An arginine in a glycine-rich loop was the most distinctive residue of the site examined here, on the SRCR domain of mouse SSC5D (soluble scavenger receptor cysteine-rich domain-containing protein). The binder was a nanobody. All structures and outcomes below were computed, so they are plausible predictions that no measurement has confirmed.

Target sequence: LRLVSGPHGCAGRLEVWHGGRWGTVCDDGWDLRDAAVACRELGCGGALAAPGGARFGPGEGPVWMDDVGCGGGEEALRDCPRSPWGRSNCDHTEDAGLVCT

Starting nanobody: QVQLVESGGGLVQPGGSLRLSCVASGFTSEYDSYYIMGWFRQAPGKEREGLSRISGPNGEYTSYSDSVKGRFTISRDNAKNTVYLQMNSLKPEDTAVYYCARRKNSKIIPRNVDYWGQGTQVTVSS

Predicted complex (target, then binder):
Amino acid sequence: LRLVSGPHGCAGRLEVWHGGRWGTVCDDGWDLRDAAVACRELGCGGALAAPGGARFGPGEGPVWMDDVGCGGGEEALRDCPRSPWGRSNCDHTEDAGLVCT
Amino acid sequence: QVQLVESGGGLVQPGGSLRLSCVASGFTSEYDSYYIMGWFRQAPGKEREGLSRISGPNGEYTSYSDSVKGRFTISRDNAKNTVYLQMNSLKPEDTAVYYCARRKNSKIIPRNVDYWGQGTQVTVSS
Repeated sequence: LRLVSGPHGCAGRLEVWHGGRWGTVCDDGWDLRDAAVACRELGCGGALAAPGGARFGPGEGPVWMDDVGCGGGEEALRDCPRSPWGRSNCDHTEDAGLVCT
Repeated sequence: QVQLVESGGGLVQPGGSLRLSCVASGFTSEYDSYYIMGWFRQAPGKEREGLSRISGPNGEYTSYSDSVKGRFTISRDNAKNTVYLQMNSLKPEDTAVYYCARRKNSKIIPRNVDYWGQGTQVTVSS
């Protein structure tokens, strides 16, 4: 995971490394439970917000994750339920962001 | 508490225009002010339908349903915490209660709405 185009290293557009490429996460279903998993994986503590709608600007490349449904206790975002990798009807105006504590 | 208050509804003739406003208040952090905003409507006997959304730090990302694209324009004034829906070329089928909504994500479906406004009636009479 990485955070891009945010005000600091623990806030920004969420990007995922998969298949040898950086890609984005669609904001559909993206919530604070998902953000908590991602924030913890990044070493950024807990989640303050899970903004969508390209709050931190649109990314590029594939939309790797969609319909992410973390319970909140997972160790990594990739362990959460989701649509198949790269299967999404979203565009980059729908990219998910992350704000950690 | 976050509150959404719509205004600007009323009676208008076909072909006319109206501008709806939605004032949002009660934000608890600066990141709450950047939640996705949208407009929905519900005509009598029909399900609530998504019309438009606006997002991005400066309101630069917009989308519209096919039923209103080209006729309606969503905009936002961040200084006033206000979202607008400019409705032009109104038709009798646009008659509905119009709702402002704050949303967690970009899909224009009712399930993704955090907060609904009370609604404002728009009537387009022949």

Numbering is sequential along each chain and follows no antibody scheme. Residues belong to the binder unless marked as the target's. Each mutant was made from, and compared with, the working design, meaning the best design up to that point.

## Mutant 1: S33R

S33R replaced a small CDR1 serine with a long, positive arginine. The starting design had no reliable placement on the target, so S33 had no assignable contacts. The edit weakened the predicted interaction and was dropped. The mutant could not be placed either, which left the result unexplained.

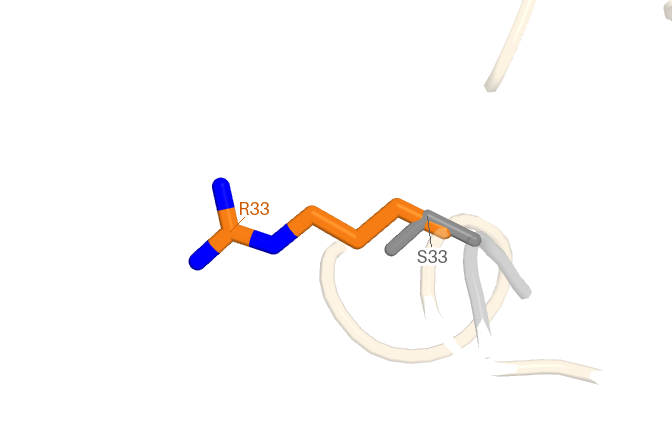
Close-up of S33R, with the old side chain gray and the new one orange; target residues, blue in these close-ups, are too distant to be drawn here. Here and below, any dashes link polar atoms that lie close in one sampled model; the text counts only contacts that most of the models share.

## Mutant 2: Y31V+I36F+R53K

Y31V and I36F removed one aromatic ring from CDR1 and added another, while R53K kept a positive charge in CDR2. None of the old residues had known contacts. The combination seemed to diminish predicted affinity and was discarded. No dependable complex emerged to suggest why.

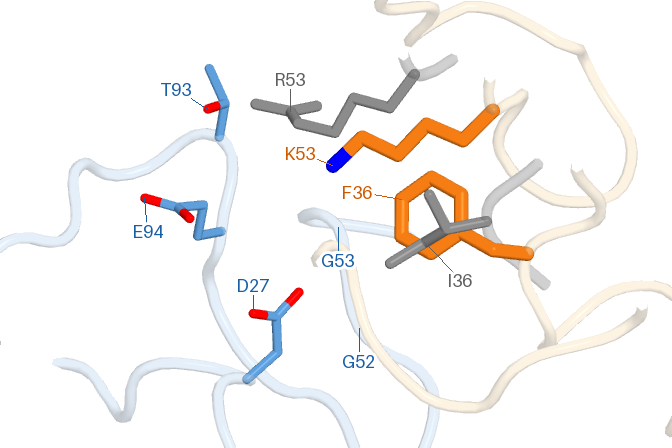
I36F and R53K, with target D27, G52, G53, T93 and E94.

## Mutant 3: P57Y+R103L+I109R

P57Y exchanged a CDR2 proline for tyrosine, while R103L and I109R relocated a positive charge within CDR3. The old contacts were again undefined. Following these edits, predicted binding was enhanced, and the mutant became the working design.

The nanobody now took a definite position, with Y57 against target R55. An aromatic ring can lie favorably along an arginine, which may have helped. L103 and R109 made no lasting target contact, but the contributions of the three edits could not be separated.

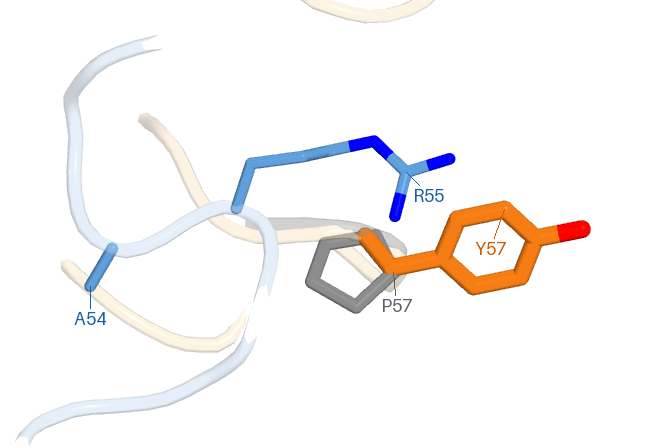
P57Y, with target A54 and R55.

## Mutant 4: I36V

I36V trimmed one carbon from a CDR1 side chain that rested on target G52 and G53. Modelled binding improved, and the edit was carried forward.

V36 only grazed the two glycines, but neighboring Y35 gained contact with target A49 and A50, including a hydrogen bond to the latter's backbone. The smaller residue probably let CDR1 settle more closely against this stretch.

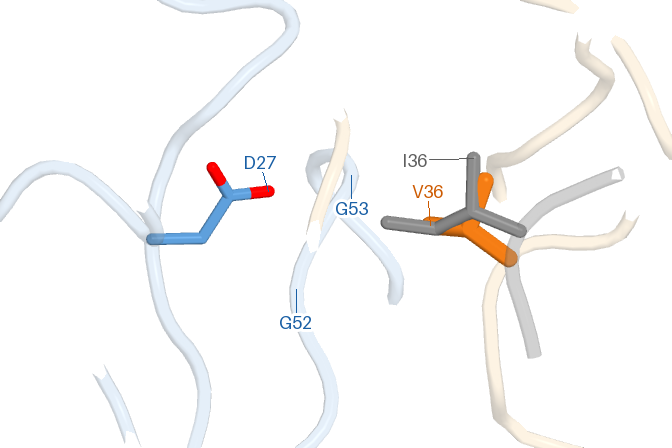
I36V, with target D27, G52 and G53.

## Mutant 5: Y35A+Y57F+S106N

Y35A removed the ring lying along target A49, A50 and P51, and Y57F took the hydroxyl from the partner of target R55. S106N enlarged a CDR3 serine that hydrogen-bonded to target D27 and the target G53 backbone, and touched target E94.

The edits left the predicted hold on the target far looser and were not kept. The complex was no longer well defined. Lost packing at position 35 and disturbed hydrogen bonds at 106 were both plausible causes.

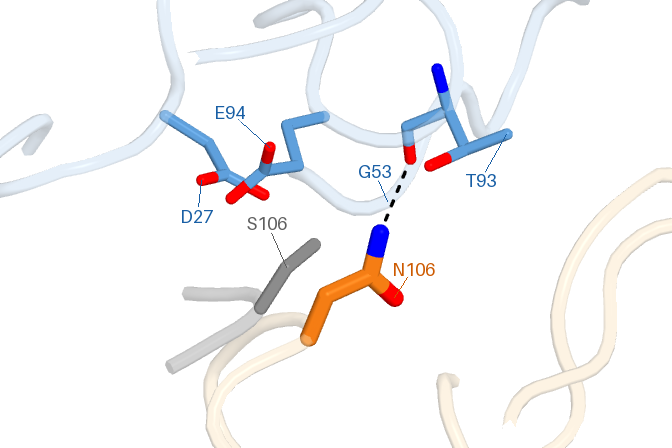
S106N, with target D27, G53, T93 and E94.

## Mutant 6: Y34F+Y57R+S106G

Y34F altered a CDR1 tyrosine that contacted target P51, R55, F56 and V99. Y57R replaced the ring beside target R55, and S106G deleted the serine's hydrogen-bonding side chain.

Together they were expected to weaken binding greatly, and the working design stood. No credible placement remained. Repulsion between R57 and target R55 may have contributed, as may the hydroxyls lost at 34 and 106.

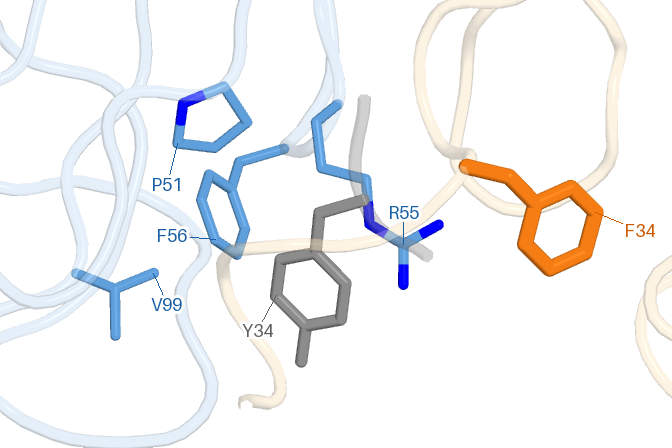
Y34F, with the mutant laid onto the earlier design's pose beside target P51, R55, F56 and V99.

## Mutant 7: Y34F

Y34F alone removed just the hydroxyl from the ring that met target P51, R55, F56 and V99. The edit sharply weakened the computed interaction and was rejected.

F34 kept no stable target contact, and Y35 lost its packing against target A49 and A50 along with its hydrogen bond. Y34 had shown no hydrogen bond to the target, so the hydroxyl's role was unclear; it may have helped to position CDR1.

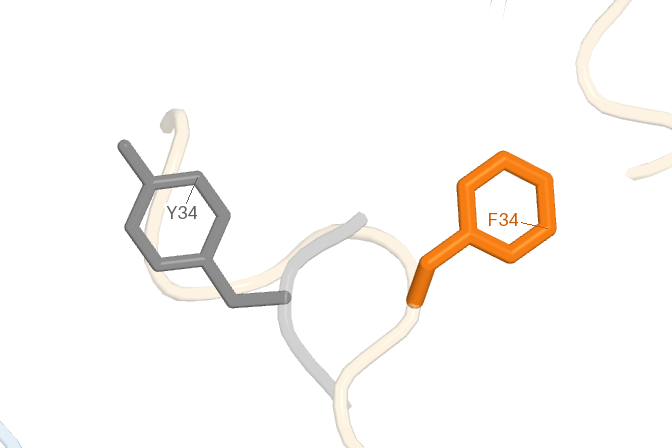
Y34F, with the old binder laid onto the new pose and no target residue near enough to be drawn.

## Mutant 8: V113A

V113A shortened a CDR3 valine that had no consistent contact with the target. It seemed to leave predicted affinity about intact, and the working design retained valine. A113 did not engage the target either, which probably explained the tolerance.

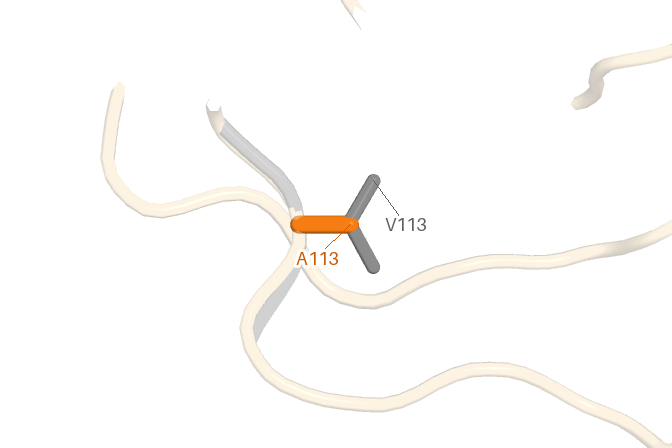
V113A, with no target residue near enough to be drawn.

## Mutant 9: V36Y+Y57Q+S106T

V36Y put a large ring where valine skimmed target G52 and G53. Y57Q replaced the aromatic partner of target R55, and S106T added a methyl group to the serine bonded to target D27.

Following these edits, modelled binding was greatly reduced, and none was retained. The mutant could not be positioned reliably. Crowding at 36 or 106 was a reasonable suspicion, alongside the loss of the ring at 57.

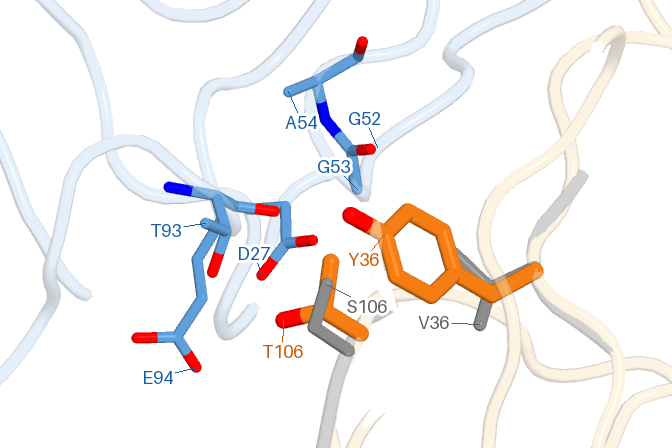
S106T and V36Y, laid onto the earlier design's pose beside target D27, G52, G53, A54, T93 and E94.

## Mutant 10: V36H+S106K+K107Y

V36H enlarged the residue next to target G52 and G53, and S106K put lysine in place of the serine bonded to target D27. K107Y removed a CDR3 lysine that touched target D28 and formed a salt bridge with target E94.

Predicted binding deteriorated severely, and the mutant was set aside. Its contacts could not be established. A positive charge moved to 106 apparently did not make up for the changes in this acidic region, although H36 may also have interfered.

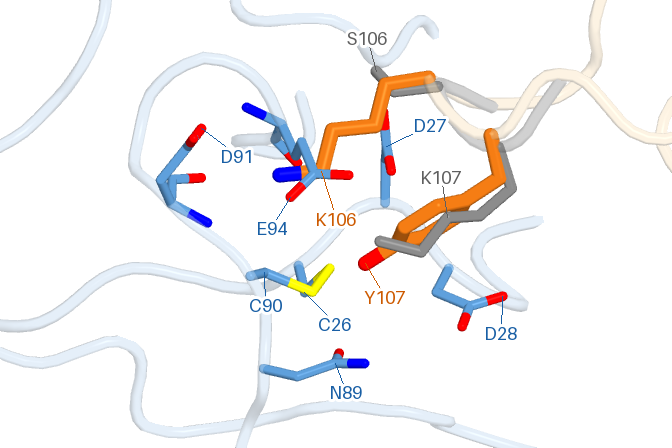
S106K and K107Y, laid onto the earlier design's pose near target residues including D27, D28, N89 and E94.

## Mutant 11: V36D+G56D+Y57E

These edits made three positions acidic. V36 had bordered target G52 and G53, G56 in CDR2 had shared a backbone hydrogen bond with target G53, and Y57 had leaned on target R55.

The computed hold became far looser, and the edits were dropped. No clear binding geometry survived, despite the possible attraction to target R55. Burying carboxylates against backbone is costly, and position 56 may have lacked room for a side chain.

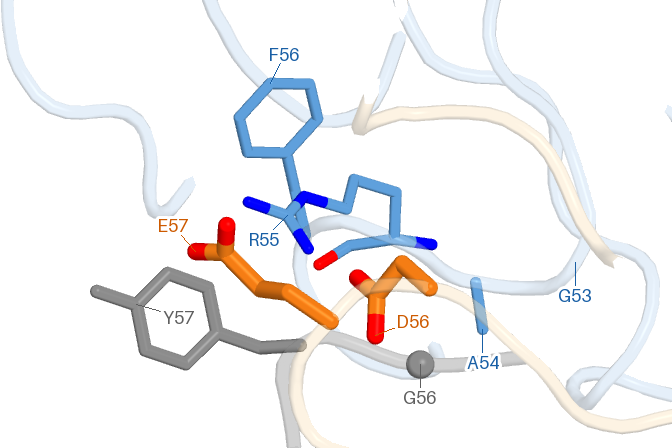
G56D and Y57E, laid onto the earlier design's pose beside target G53, A54, R55 and F56.

## Mutant 12: Y35R

Y35R replaced the tyrosine that covered target A49, A50 and P51 and hydrogen-bonded to the backbone there. It was expected to weaken binding substantially and was not adopted.

The new contacts were undefined. Arginine can donate hydrogen bonds, but a flexible, charged chain was probably a poor substitute for a ring on this small nonpolar surface.

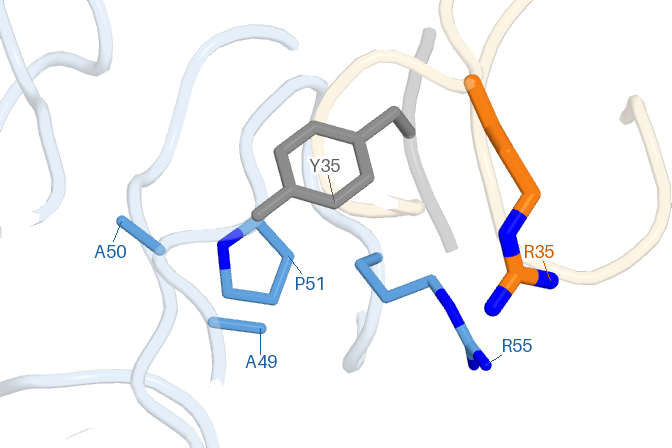
Y35R, with target A49, A50, P51 and R55.

## Mutant 13: Y34E+Y35V+S55L

Y34E and Y35V removed both rings around target P51. S55L replaced a CDR2 serine that touched target G53 and hydrogen-bonded to its backbone.

This combination greatly weakened the predicted interaction and was discarded. The nanobody had no trustworthy placement. Each edit removed a group used at the interface, so any of them could have contributed.

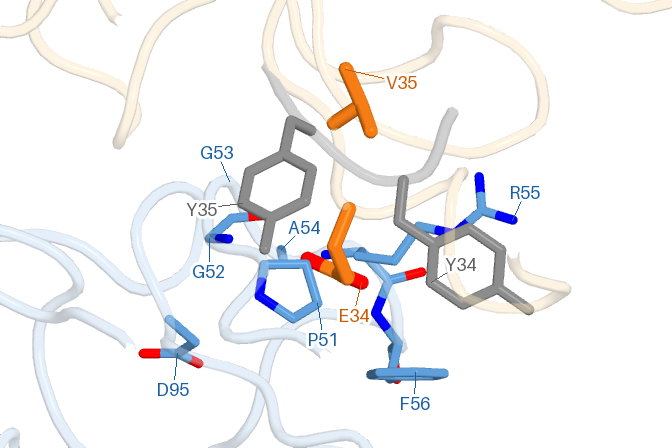
Y34E and Y35V, laid onto the earlier design's pose near target residues including P51, G52, R55 and F56.

## Mutant 14: Y61R

Y61R changed a CDR2 tyrosine that lay against target A54, P58 and T93. It seemed to diminish modelled affinity sharply, so tyrosine stayed.

No settled complex remained. The broad ring probably suited these small, uncharged residues better than arginine did.

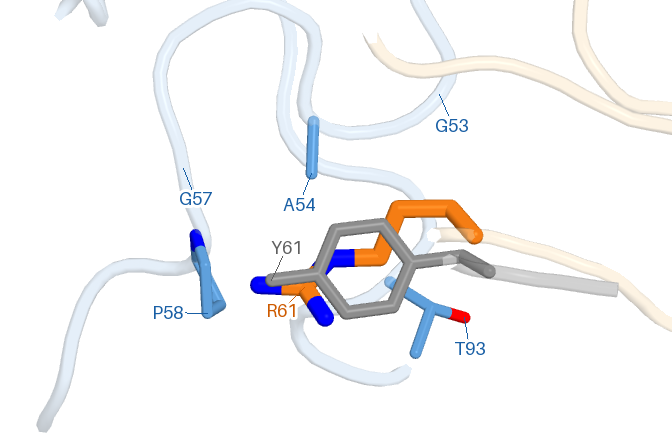
Y61R, with target G53, A54, G57, P58 and T93.

## Mutant 15: Y34F+N105K+K107R

Y34F again altered the tyrosine at target P51, R55, F56 and V99. N105K replaced a CDR3 asparagine touching target D27 and D28, and K107R changed the salt-bridge partner of target E94.

Following these edits, computed binding was much reduced, and the working design was unchanged. No contacts could be assigned. Y34F had been very damaging alone and could have accounted for the result, leaving the effects of the CDR3 edits unknown.

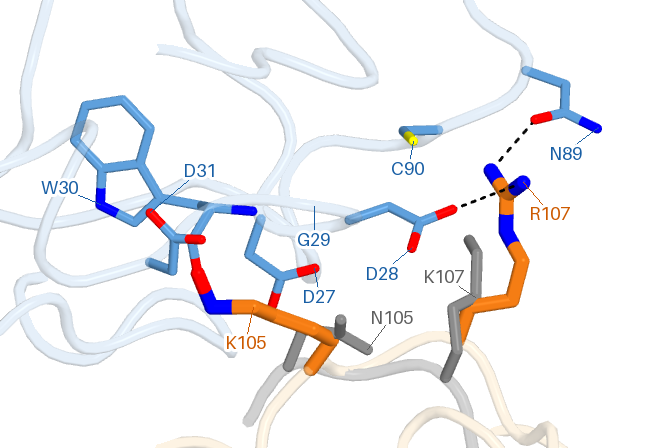
N105K and K107R, with target residues including D27, D28, W30 and N89.

## Mutant 16: Y35F

Y35F kept the ring that contacted target A49, A50 and P51 but removed its hydroxyl. Predicted binding deteriorated steeply, and the edit was rejected.

The binder's position became uncertain. Together with Y35R, this suggested that the site needed both the ring and a well-placed hydrogen bond to the target A50 backbone.

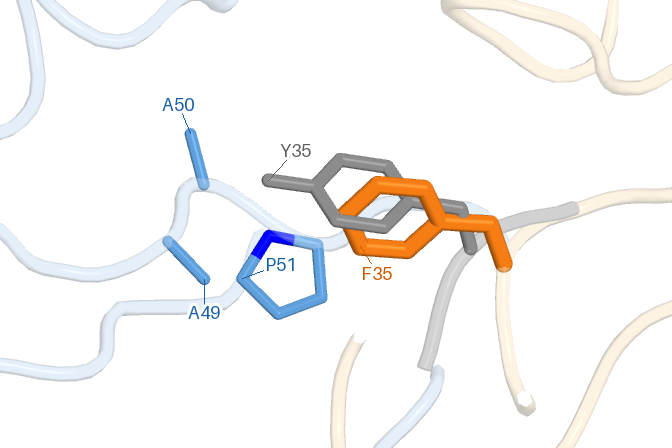
Y35F, with target A49, A50 and P51.

## Mutant 17: V36S

V36S put a smaller, polar residue where valine lightly brushed target G52 and G53. It left the modelled hold far looser and was not kept.

No reliable complex was obtained, and valine's slight contacts did not explain so large a loss. Its branched, nonpolar side chain may have supported the binder's own loops, as isoleucine could with a less comfortable fit.

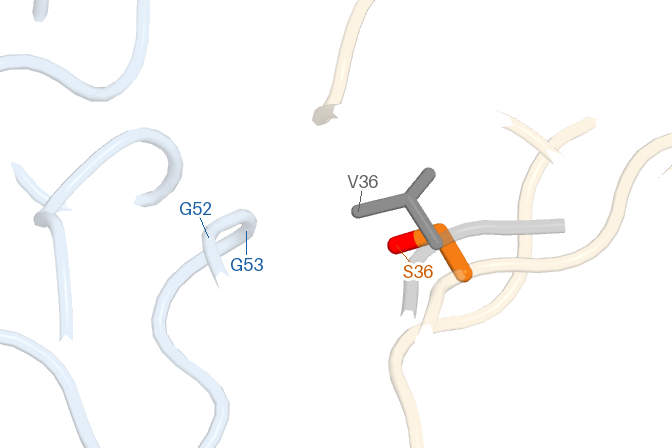
V36S, with target G52 and G53.

## Mutant 18: N105G

N105G removed the CDR3 side chain that rested against target D27 and D28. It was expected to improve binding and entered the working design.

G105 made only a glancing contact with target D27, so added contact did not explain the gain. Glycine may have relieved crowding or allowed a backbone shape that better suited S106 and K107.

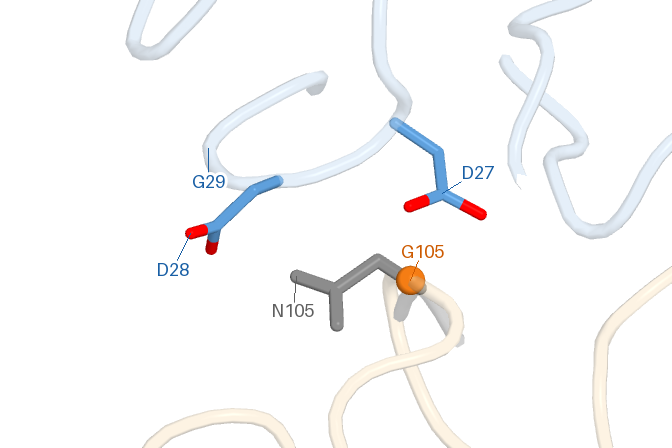
N105G, with target D27, D28 and G29.

## The final design and its interface

Mutant 18 was the best design overall, carrying I36V+P57Y+R103L+N105G+I109R. Its predicted binding was far better than that of the start, although confidence in the interface was moderate.

Final sequence: QVQLVESGGGLVQPGGSLRLSCVASGFTSEYDSYYVMGWFRQAPGKEREGLSRISGYNGEYTSYSDSVKGRFTISRDNAKNTVYLQMNSLKPEDTAVYYCARLKGSKIRPRNVDYWGQGTQVTVSS

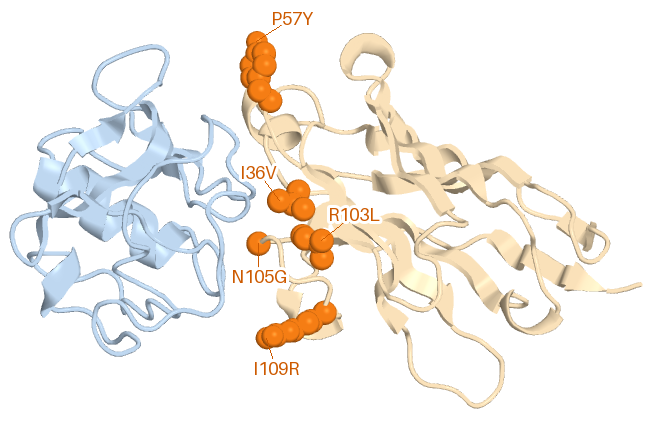
The whole final complex, with the target pale blue, the binder pale orange and the side chains that differ from the start as orange spheres.

The predictions favored tyrosines over the target's largely nonpolar patches. In CDR1, Y31 covered target L48, A49 and V99, while Y34 and Y35 met target P51 and its neighbors; phenylalanine could replace neither of the latter two. In CDR2, Y57 lay against target R55, and Y61 against target A54, P58 and T93.

Near the target's glycines, the favored residues were small: valine at 36, and S55 and G56, both hydrogen-bonded to the target G53 backbone. R53 added a hydrogen bond to target T93. At the acidic patch, the preferred arrangement was glycine at 105, a serine at 106 bonded to target D27, and a lysine at 107 paired with target E94. Framework R76 remained near target R55, a possible repulsion that went untested.

The predictions argued against removing the hydroxyl at 34 or 35, placing arginine at 35 or 61, or using serine at 36. Bulky or charged replacements at 36, 55, 56 and 106 also fared poorly, though only tested alongside other edits. Overall, they favored intact tyrosines for packing, compact residues against the target's backbone, and hydrogen-bond donors and a positive charge at its acidic patch.